# Designing a minibinder for a bacterial electron transfer flavoprotein

The starting design, a 94-residue minibinder, has no reliably predicted seat on its target, the alpha subunit apoprotein of a bacterial electron transfer flavoprotein. All structures and binding changes here are computed, not observed.

Target: MTAKKDLSAYKGVWVFIEQFEGKLTSSTLSLEILGEGRKLADKLGSDLTAVILGENVAETAEKLIKYGADKVLMADAPVLANYRTELYTDIICKEAEERKPDILLVGASATGRDLAPRISFRLHTGCTADCTDLDIDEDKKILVSTRPAFGGNVMATILCPDHRPQMSTVRAGVMAMPTWDESRTGEIIKVEVTAKEEDARVKVLEVKQHEASSQNIQEAIRVVSAGMGACSGECFDQLKELAKELEAEIGGTRPVFETGLISHDVQIGQTGKTVRPELYLAVGISGTVQHTTGMADSRTVVAINKDPNAEIFKFAHYGIVGDAKAVVPQLIEQLKAVKA

Starting design: MRKNPYFISPEIDKEDLKKYFSSLFDEEVEVERYEDEDGDLNIVVEDEDGDEILRLRKKKNGSFRITLKQFDNEDEILENLYENSDDYFVLSKK

In silico complex, binder last:
């Protein structure tokens, strides 16, 4: 880096928004970052811009305004339907070079870990990765990014005084969700997309569709956990749907792990992981000490078990006595009705 | 065994700290160590122009704050600080 930019020309806070099929993903990460971005923009007295690329994303762009954005930079084209590193990087960097945001925030997701370094390299700036706290230095009006260091033993505060945009990726689950405000208005800025499917970039589509990079279950905010009472085929599929509606990670007992339905990484108990989520939903779990040792410190425990004498009810703040096959579909239906 | 947080030791020689940080930042630096008015112990590293590039602050309650000016190699810098704890100073998480 040999030339310095005119830093006074850079204004505003940008937040990259991940989407799936034109909608916000089941992860709340992009919204959490948008909410934090609102706080930063307010401290700076500047605009908050949501940046969304995809296909048929106009409805989602309107929602981002209600969640706190002043502007939405929207690139809406079929070629953008699925994340493509080169196209996303090209569009975001071109718009950033033209519009000169002061701050650009990206989620520390699988997509964000790929995208953010490419943007920062192209724009000749740095990016502080996997931050757990963001603030504005009130005197210098610069981003203050805090991340764990030394294996999580110390928190490091990183400043980017000499480069713009100031970039950070943000860890999921550490920022508060923004509040929906129906009264908010804002501007949707449509970005012209000239790239087409037939354009001459080398197109290697990875055929390996792996599950999205999940959070470590020990860091999960909400957990839906299966015991042997919920491991039958259709019931477990319904449990996955419930977890999706709750935006929760799937866990389970050692016996469920031994059936092959879950990996060891999400086994909870003495021989597995220990979790302390805000919500632990125990479905078909008896509540032996081998399991409860791994979840006893959960903020709120909800238990579903057909045996009214199951030990798990001693740990539950709320209990539902019933067959998981009957109860879980009803919870899914009620959750969808509330979220509508 | 889980690695413990480092803490700043009053026994570490100022010239050893200067040598270490000059190597770490690949430039000649100035290092100051002092207790501020709040009773917090500080190690401050400044470049030749007098600009602060690193501050290690140990609060009275034992917790640490690291403030680092962004470098292209910030992860290497932080990792190096961690790896050299036993030789020059110890940082504490408390």
């Amino acid at each position: 880096m040999t030339a310095k930019k005119d830093l006074s020309a850079y204004k505003g806070v940008w937040v990259f928004i991940e989407q799936f099929e034109g909608k916000l993903t089941s992860s709340t990460l992009s919204l959490e970052i948008l909410g934090e971005g609102r706080k930063l923009a307010d401290k700076l007295g500047s605009d908050l811009t949501a940046v969304i690329l995809g296909e048929n994303v106009a409805e989602t762009a309107e929602k981002l305004i209600k969640y706190g954005a002043d502007k939405v930079l929207m690139a809406d084209a079929p070629v953008l339907a699925n994340y493509r590193t080169e196209l996303y990087t090209d569009i975001i960097c071109k718009e950033a070079e033209e519009r000169k945001p002061d701050i650009l925030l990206v989620g520390a997701s699988a997509t964000g870990r790929d995208l953010a370094p490419r943007i920062s390299f192209r724009l000749h700036t740095g990016c502080t990765a996997d931050c757990t706290d963001l603030d504005i230095d009130e005197d210098k009006k610069i981003l203050v990014s805090t991340r764990p260091a030394f294996g999580g033993n110390v928190m490091a505060t990183i400043l980017c005084p000499d480069h713009r945009p100031q970039m950070s990726t943000v860890r999921a689950g550490v920022m508060a969700m923004p509040t929906w405000d129906e009264s908010r208005t804002g501007e949707i800025i449509k970005v012209e997309v000239t790239a087409k499917e037939e354009d001459a970039r080398v197109k290697v589509l990875e055929v390996k569709q792996h599950e999205a990079s999940s959070q470590n279950i020990q860091e999960a905010i909400r957990v839906v956990s299966a015991g042997m009472g919920a491991c039958s085929g259709e019931c477990f599929d319904q449990l996955k749907e419930l977890a999706k509606e709750l935006e929760a990670e799937i866990g389970g007992t050692r016996p469920v792990f031994e059936t092959g339905l879950i990996s060891h990484d999400v086994q909870i108990g003495q021989t597995g992981k220990t979790v302390r989520p805000e919500l632990y939903l125990a479905v078909g779990i008896s509540g032996t000490v081998q399991h409860t040792t791994g979840m006893a410190d959960s903020r709120t425990v909800v238990a579903i078990n057909k045996d009214p004498n199951a030990e798990i009810f001693k740990f539950a703040h709320y209990g539902i006595v019933g067959d998981a096959k009957a109860v879980v579909p009803q919870l899914i239906e009620q959750l969808k009705a509330v979220k509508a | 065994m889980r690695k413990n947080p480092y803490f700043i030791s009053p026994e570490i020689d100022k010239e050893d700290l200067k040598k270490y940080f000059s190597s770490l930042f690949d430039e000649e630096v100035e290092v100051e160590r002092y207790e501020d008015e709040d009773g917090d112990l500080n190690i401050v590293v400044e470049d030749e122009d007098g600009d602060e590039i690193l501050r290690l602050r140990k609060k009275k309650n034992g917790s640490f704050r690291i403030t680092l000016k962004q470098f292209d190699n910030e992860d290497e810098i932080l990792e190096n600080l961690y790896e050299n704890s036993d030789d020059y100073f110890v940082l504490s998480k408390k």

Residues numbered above 100 are the target's; the rest are the binder's. Each design modifies the template, the best design so far.

## P5->T + Q70->V + L78->Y + K93->Y

Q: L78 sits in helix 2 and the others in loops, all without known contacts. Do these substitutions leave the target bound more firmly?

A: No, less firmly, by prediction. No dependable pose emerges to explain why.

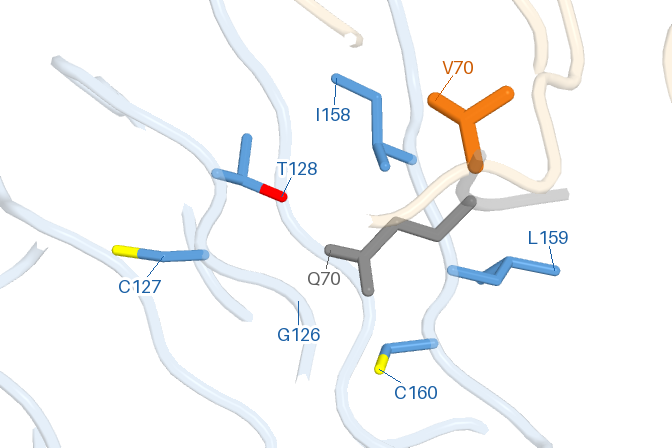
Q70->V near target G126, I158 and C160, with the old side chain gray, the new orange and the target blue. These views use one predicted model apiece and draw its polar contacts as dashes; the text counts only contacts that most of the models share.

## R2->K + L68->V + E74->F

Q: If we change these loop, strand 4 and helix 2 residues, likewise unplaced, does the binder hold on differently?

A: Yes, its predicted hold weakens. The pose stays uncertain, as does the cause.

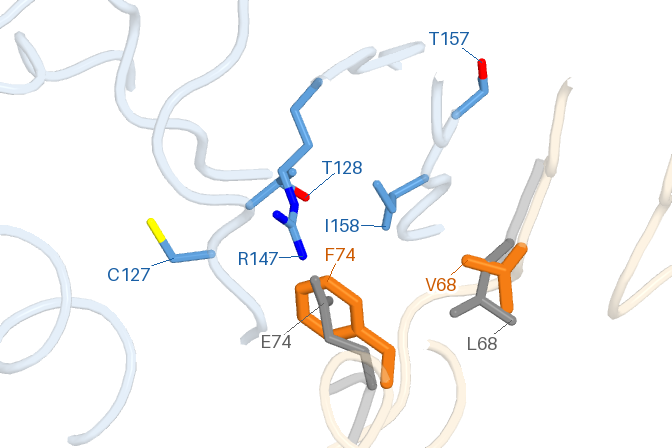
L68->V + E74->F near target R147 and I158, with the old binder laid onto the new pose.

## R65->H + Q70->M

Q: Neither R65 in strand 4 nor Q70 in a loop has an established partner. Would one anticipate poorer binding?

A: No, better binding is predicted, and this becomes the template. A credible pose appears, with H65 against M155. M70 contacts G126, C127, T128, I158 and C160, and its backbone hydrogen-bonds to L159. Flexible, nonpolar methionine plausibly suits this patch, though either substitution could be responsible.

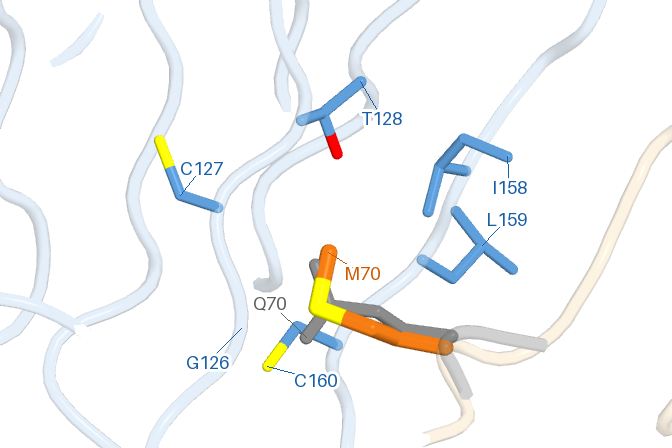
Q70->M beside target G126, C127, I158 and C160.

## F64->L + L68->I + D75->E

Q: In strand 4, F64 touches V154 and L68 touches I158, while D75 in helix 2 has no lasting partner. Are these substitutions worth keeping?

A: Not especially; predicted binding barely changes, so the template stays. L64 still touches V154, and E75 gains a salt bridge to R147, but I68 loses I158. Gain and loss may cancel.

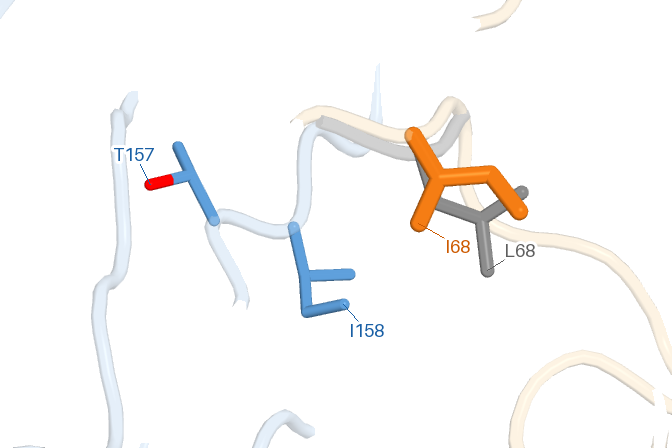
L68->I beside target T157 and I158.

## F25->L + F64->L + D75->E

Q: F25, in helix 1, has no steady contact; F64 rests on V154 and D75 is unpaired. Where does this design land?

A: Above the template in predicted binding, and it takes over. Longer glutamate again reaches R147, and L64 keeps V154. L25 makes no contact, so any difference from the previous design may reflect internal packing or retaining L68.

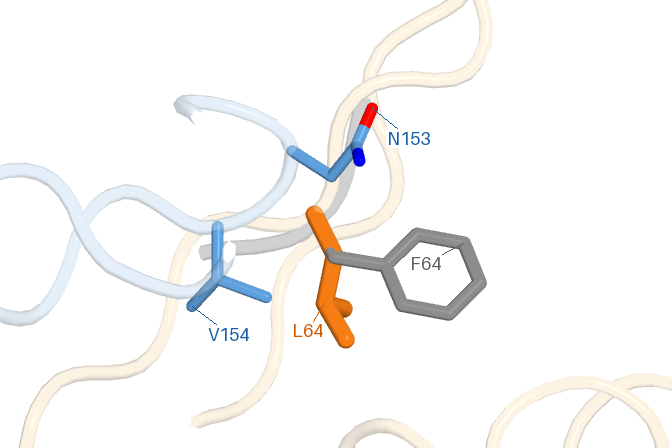
F64->L beside target N153 and V154.

## H65->K + E75->P

Q: H65 rests on M155, and E75 pairs with R147. Will the binder engage more strongly?

A: No, far less strongly in the model. K65 only grazes M155, and the salt bridge disappears. Proline may also distort helix 2.

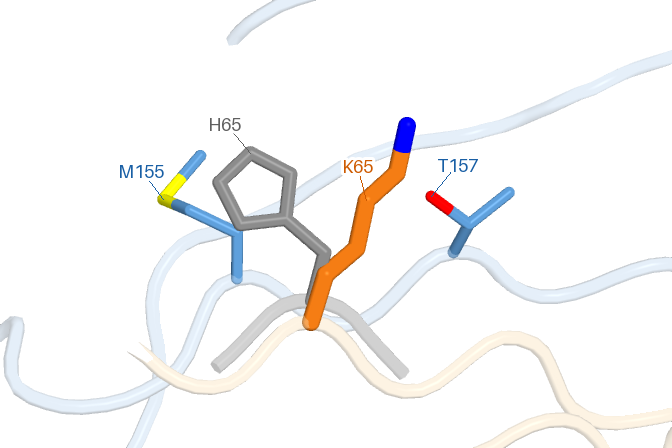
H65->K beside target M155 and T157.

## L78->F + E79->K + Y82->A

Q: These helix 2 residues all touch F150. L78 also meets A156, while Y82 contacts V154 and hydrogen-bonds to N153. Is the target bound more firmly?

A: No, predicted binding is much weaker. F78 trades F150 for I158, K79 loses contact, and A82 keeps only F150. Uncovering this largely nonpolar surface is probably costly.

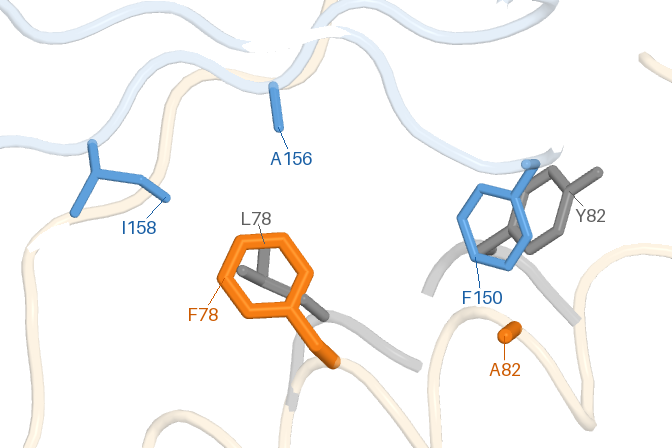
L78->F + Y82->A near target F150, A156 and I158, with the old binder laid onto the new pose.

## I8->D + L68->I + E74->T + V90->P

Q: Loop residues I8 and V90 lack steady contacts. L68's backbone bonds to T157 and L159, and E74 touches I158 and pairs with R147. Does the hold change?

A: Yes, it is predicted to hold far better, making this the template. I68 keeps the backbone bonds, T74 loses the salt bridge and merely brushes I158, and D8 and P90 make no contact. The contacts do not explain the gain.

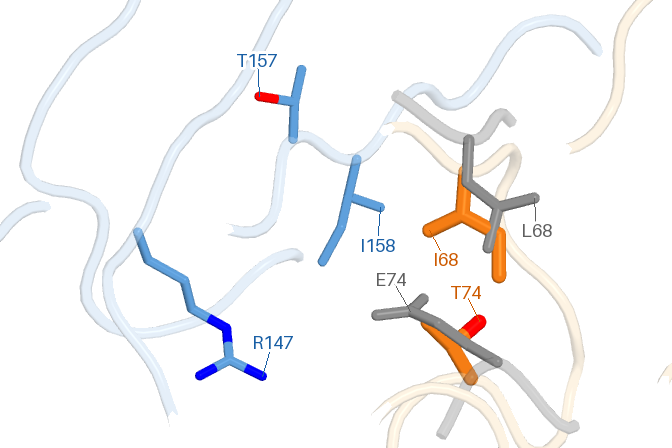
L68->I + E74->T near target R147, T157 and I158.

## L64->Y + H65->E + E75->D

Q: L64 lies against V154, H65 against M155, and E75 pairs with R147. Should we expect weaker binding?

A: Yes, far weaker binding is expected. Y64 adds a backbone bond to N153 but leaves V154, E65 scarcely reaches M155, and Y82 stops packing against N153. D75 keeps the salt bridge, so lost packing seems the likelier cause.

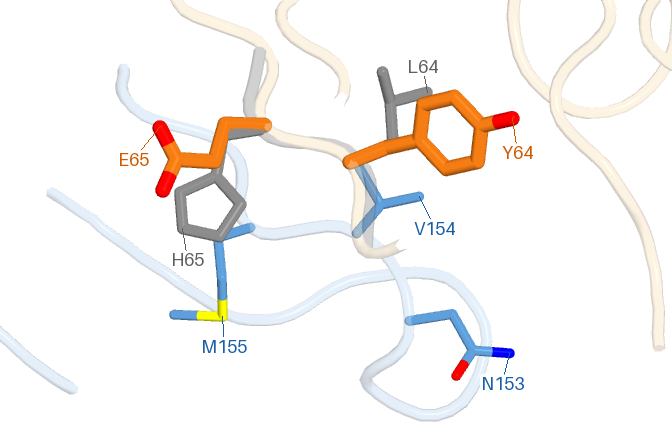
L64->Y + H65->E beside target N153, V154 and M155.

## S63->T + L64->V + T67->L + L78->R

Q: In strand 4, S63 is free, L64 touches V154, and T67 meets T157 and L159. L78 covers F150 and A156. Is this set worth adopting?

A: No, predicted binding falls sharply, and the pose becomes unreliable. Charged arginine on a nonpolar patch is one suspect.

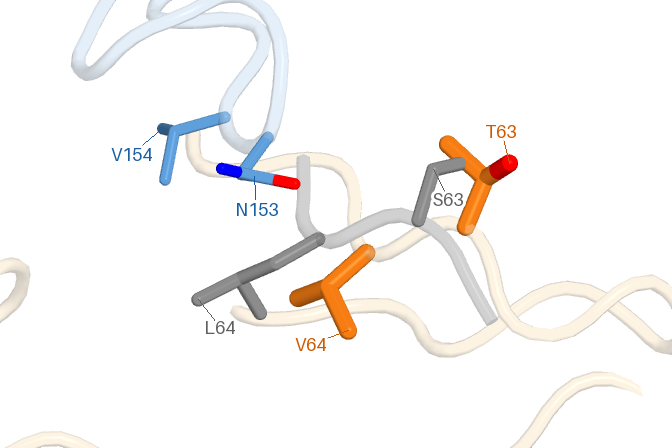
S63->T + L64->V near target N153 and V154, with the variant laid onto the earlier pose.

## N4->I + H65->K + T67->D + M70->K

Q: Loop residue N4 is free, H65 touches M155, T67 meets T157 and L159, and M70 nestles against G126, C127, I158 and C160. Where does this design land?

A: Far below the template in predicted binding, with no trustworthy pose. Placing charges against mostly nonpolar partners probably contributes.

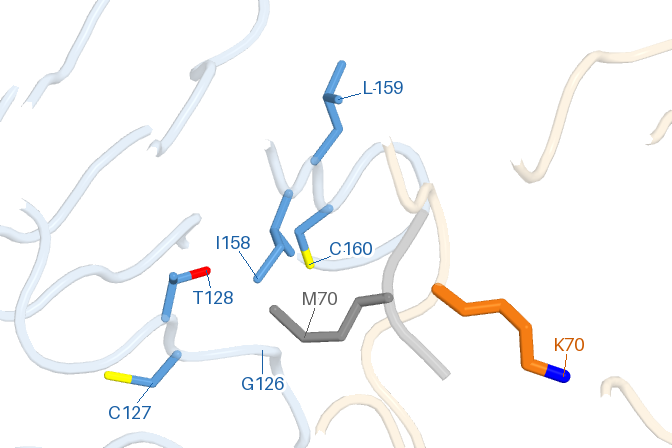
M70->K near target G126, C127, I158 and C160.

## L64->P + K69->T + Y82->R

Q: L64 touches V154, and Y82 spans F150, N153 and V154. K69, in strand 4, rests on P161 and pairs with D162. Will engagement strengthen?

A: No, it is predicted to weaken greatly. P64 leaves V154, R82 keeps only F150, and T69 exchanges the salt bridge for L159 contact. The binder shifts, pulling M70 off G126, C127 and I158. New contacts elsewhere, including an H65 hydrogen bond to T157, apparently cannot compensate.

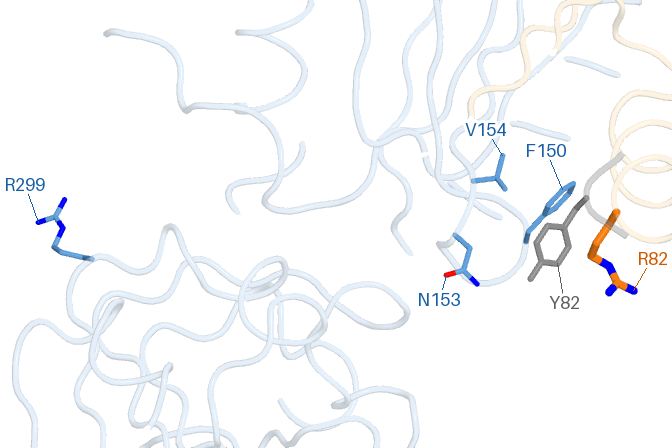
Y82->R near target F150, N153, V154 and R299.

## T67->Y + I68->S + T74->F + L78->M

Q: T67 touches T157 and L159, I68 bonds to their backbone, T74 brushes I158, and L78 covers F150 and A156. Is the grip firmer?

A: No, much looser in the model. F74 gains packing on I158, but Y67 loses L159, M78 loses A156 and nearly F150, and K69's salt bridge breaks. S68 keeps the backbone bonds, suggesting that they alone are insufficient.

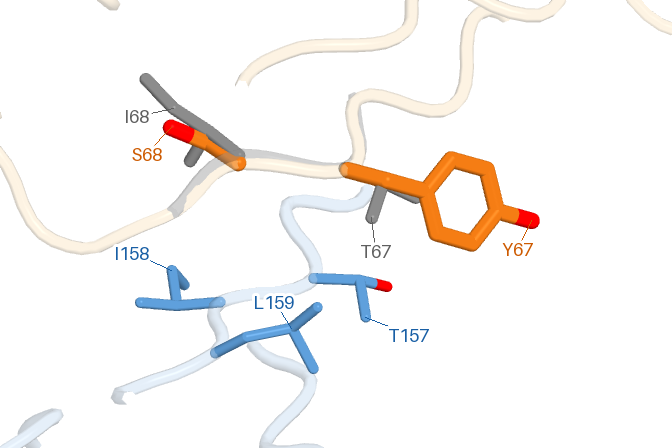
T67->Y + I68->S beside target T157, I158 and L159.

## I66->M + K69->F

Q: I66, in strand 4, touches V154 and bonds to the backbone of M155 and T157. K69 meets P161 and D162. Does the hold differ?

A: Yes, the modelled hold weakens. M66 preserves those contacts, while F69 touches L159 and P161 but cannot form the salt bridge. T67 also loses L159, and L78 loses A156. The missing charge or disturbed packing could be responsible.

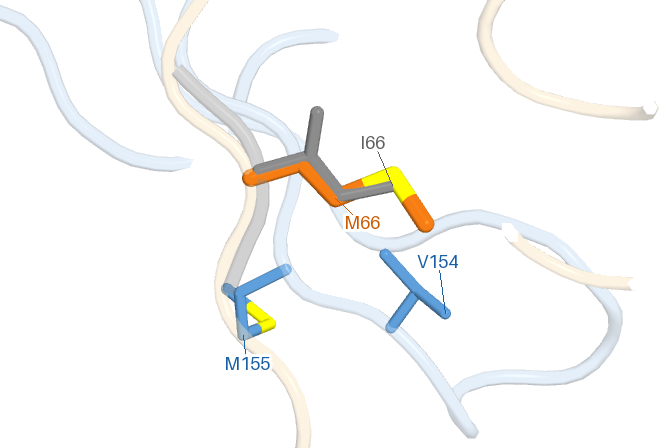
I66->M beside target V154 and M155.

## L64->I + I68->M + M70->Q + Y82->W

Q: L64 touches V154, I68 pairs through its backbone, M70 reaches C127 and C160, and Y82 hydrogen-bonds to N153. Would one anticipate poorer binding?

A: Yes, weaker binding is predicted. M68 gains I158, but I64 leaves V154, polar Q70 loses both cysteines, and T67 loses L159. W82 keeps the packing without the hydrogen bond. These losses probably add up.

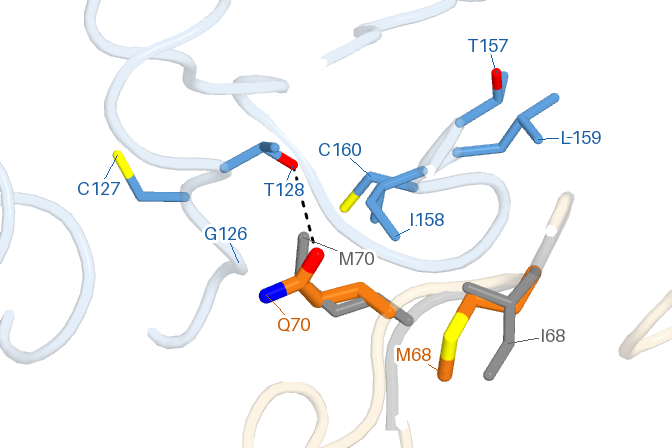
I68->M + M70->Q near target C127, I158 and C160.

## What this target wants

The best design carries I8->D + F25->L + F64->L + R65->H + L68->I + Q70->M + E74->T + D75->E + V90->P, and is predicted to bind far better than the start.

Final design: MRKNPYFDSPEIDKEDLKKYFSSLLDEEVEVERYEDEDGDLNIVVEDEDGDEILRLRKKKNGSLHITIKMFDNTEEILENLYENSDDYFPLSKK

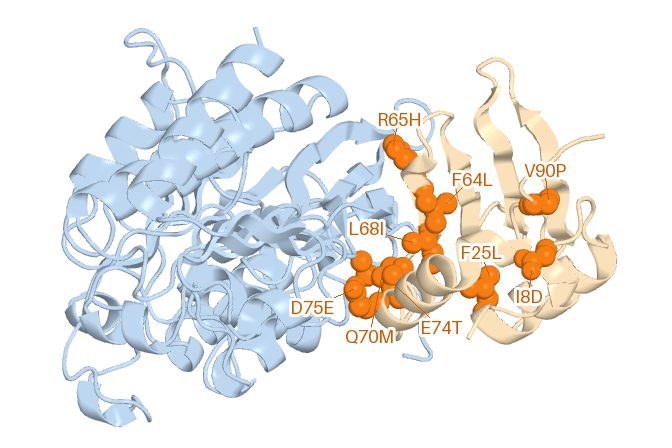
The final complex, with the target pale blue, the binder pale orange and substituted side chains as orange spheres.

The predictions favor extending the target's sheet, with the backbone of binder residues 64, 66, 68 and 70 bonding to M155, T157 and L159. Along this edge they favor nonpolar L64 and I66 against V154, histidine at 65 over M155, compact threonine at 67, and methionine at 70 beside C127, I158 and C160.

On helix 2, they favor L78, E79 and Y82 covering F150, with tyrosine's hydroxyl available to N153. Charges fit where they have partners: K69 with D162, and E75 with R147.

Designs with lysine or glutamate at 65, charges at 67, 70 or 78, proline at 64 or 75, or a replacement for Y82 all fare worse in prediction. Because substitutions always come in groups, these preferences remain inferences.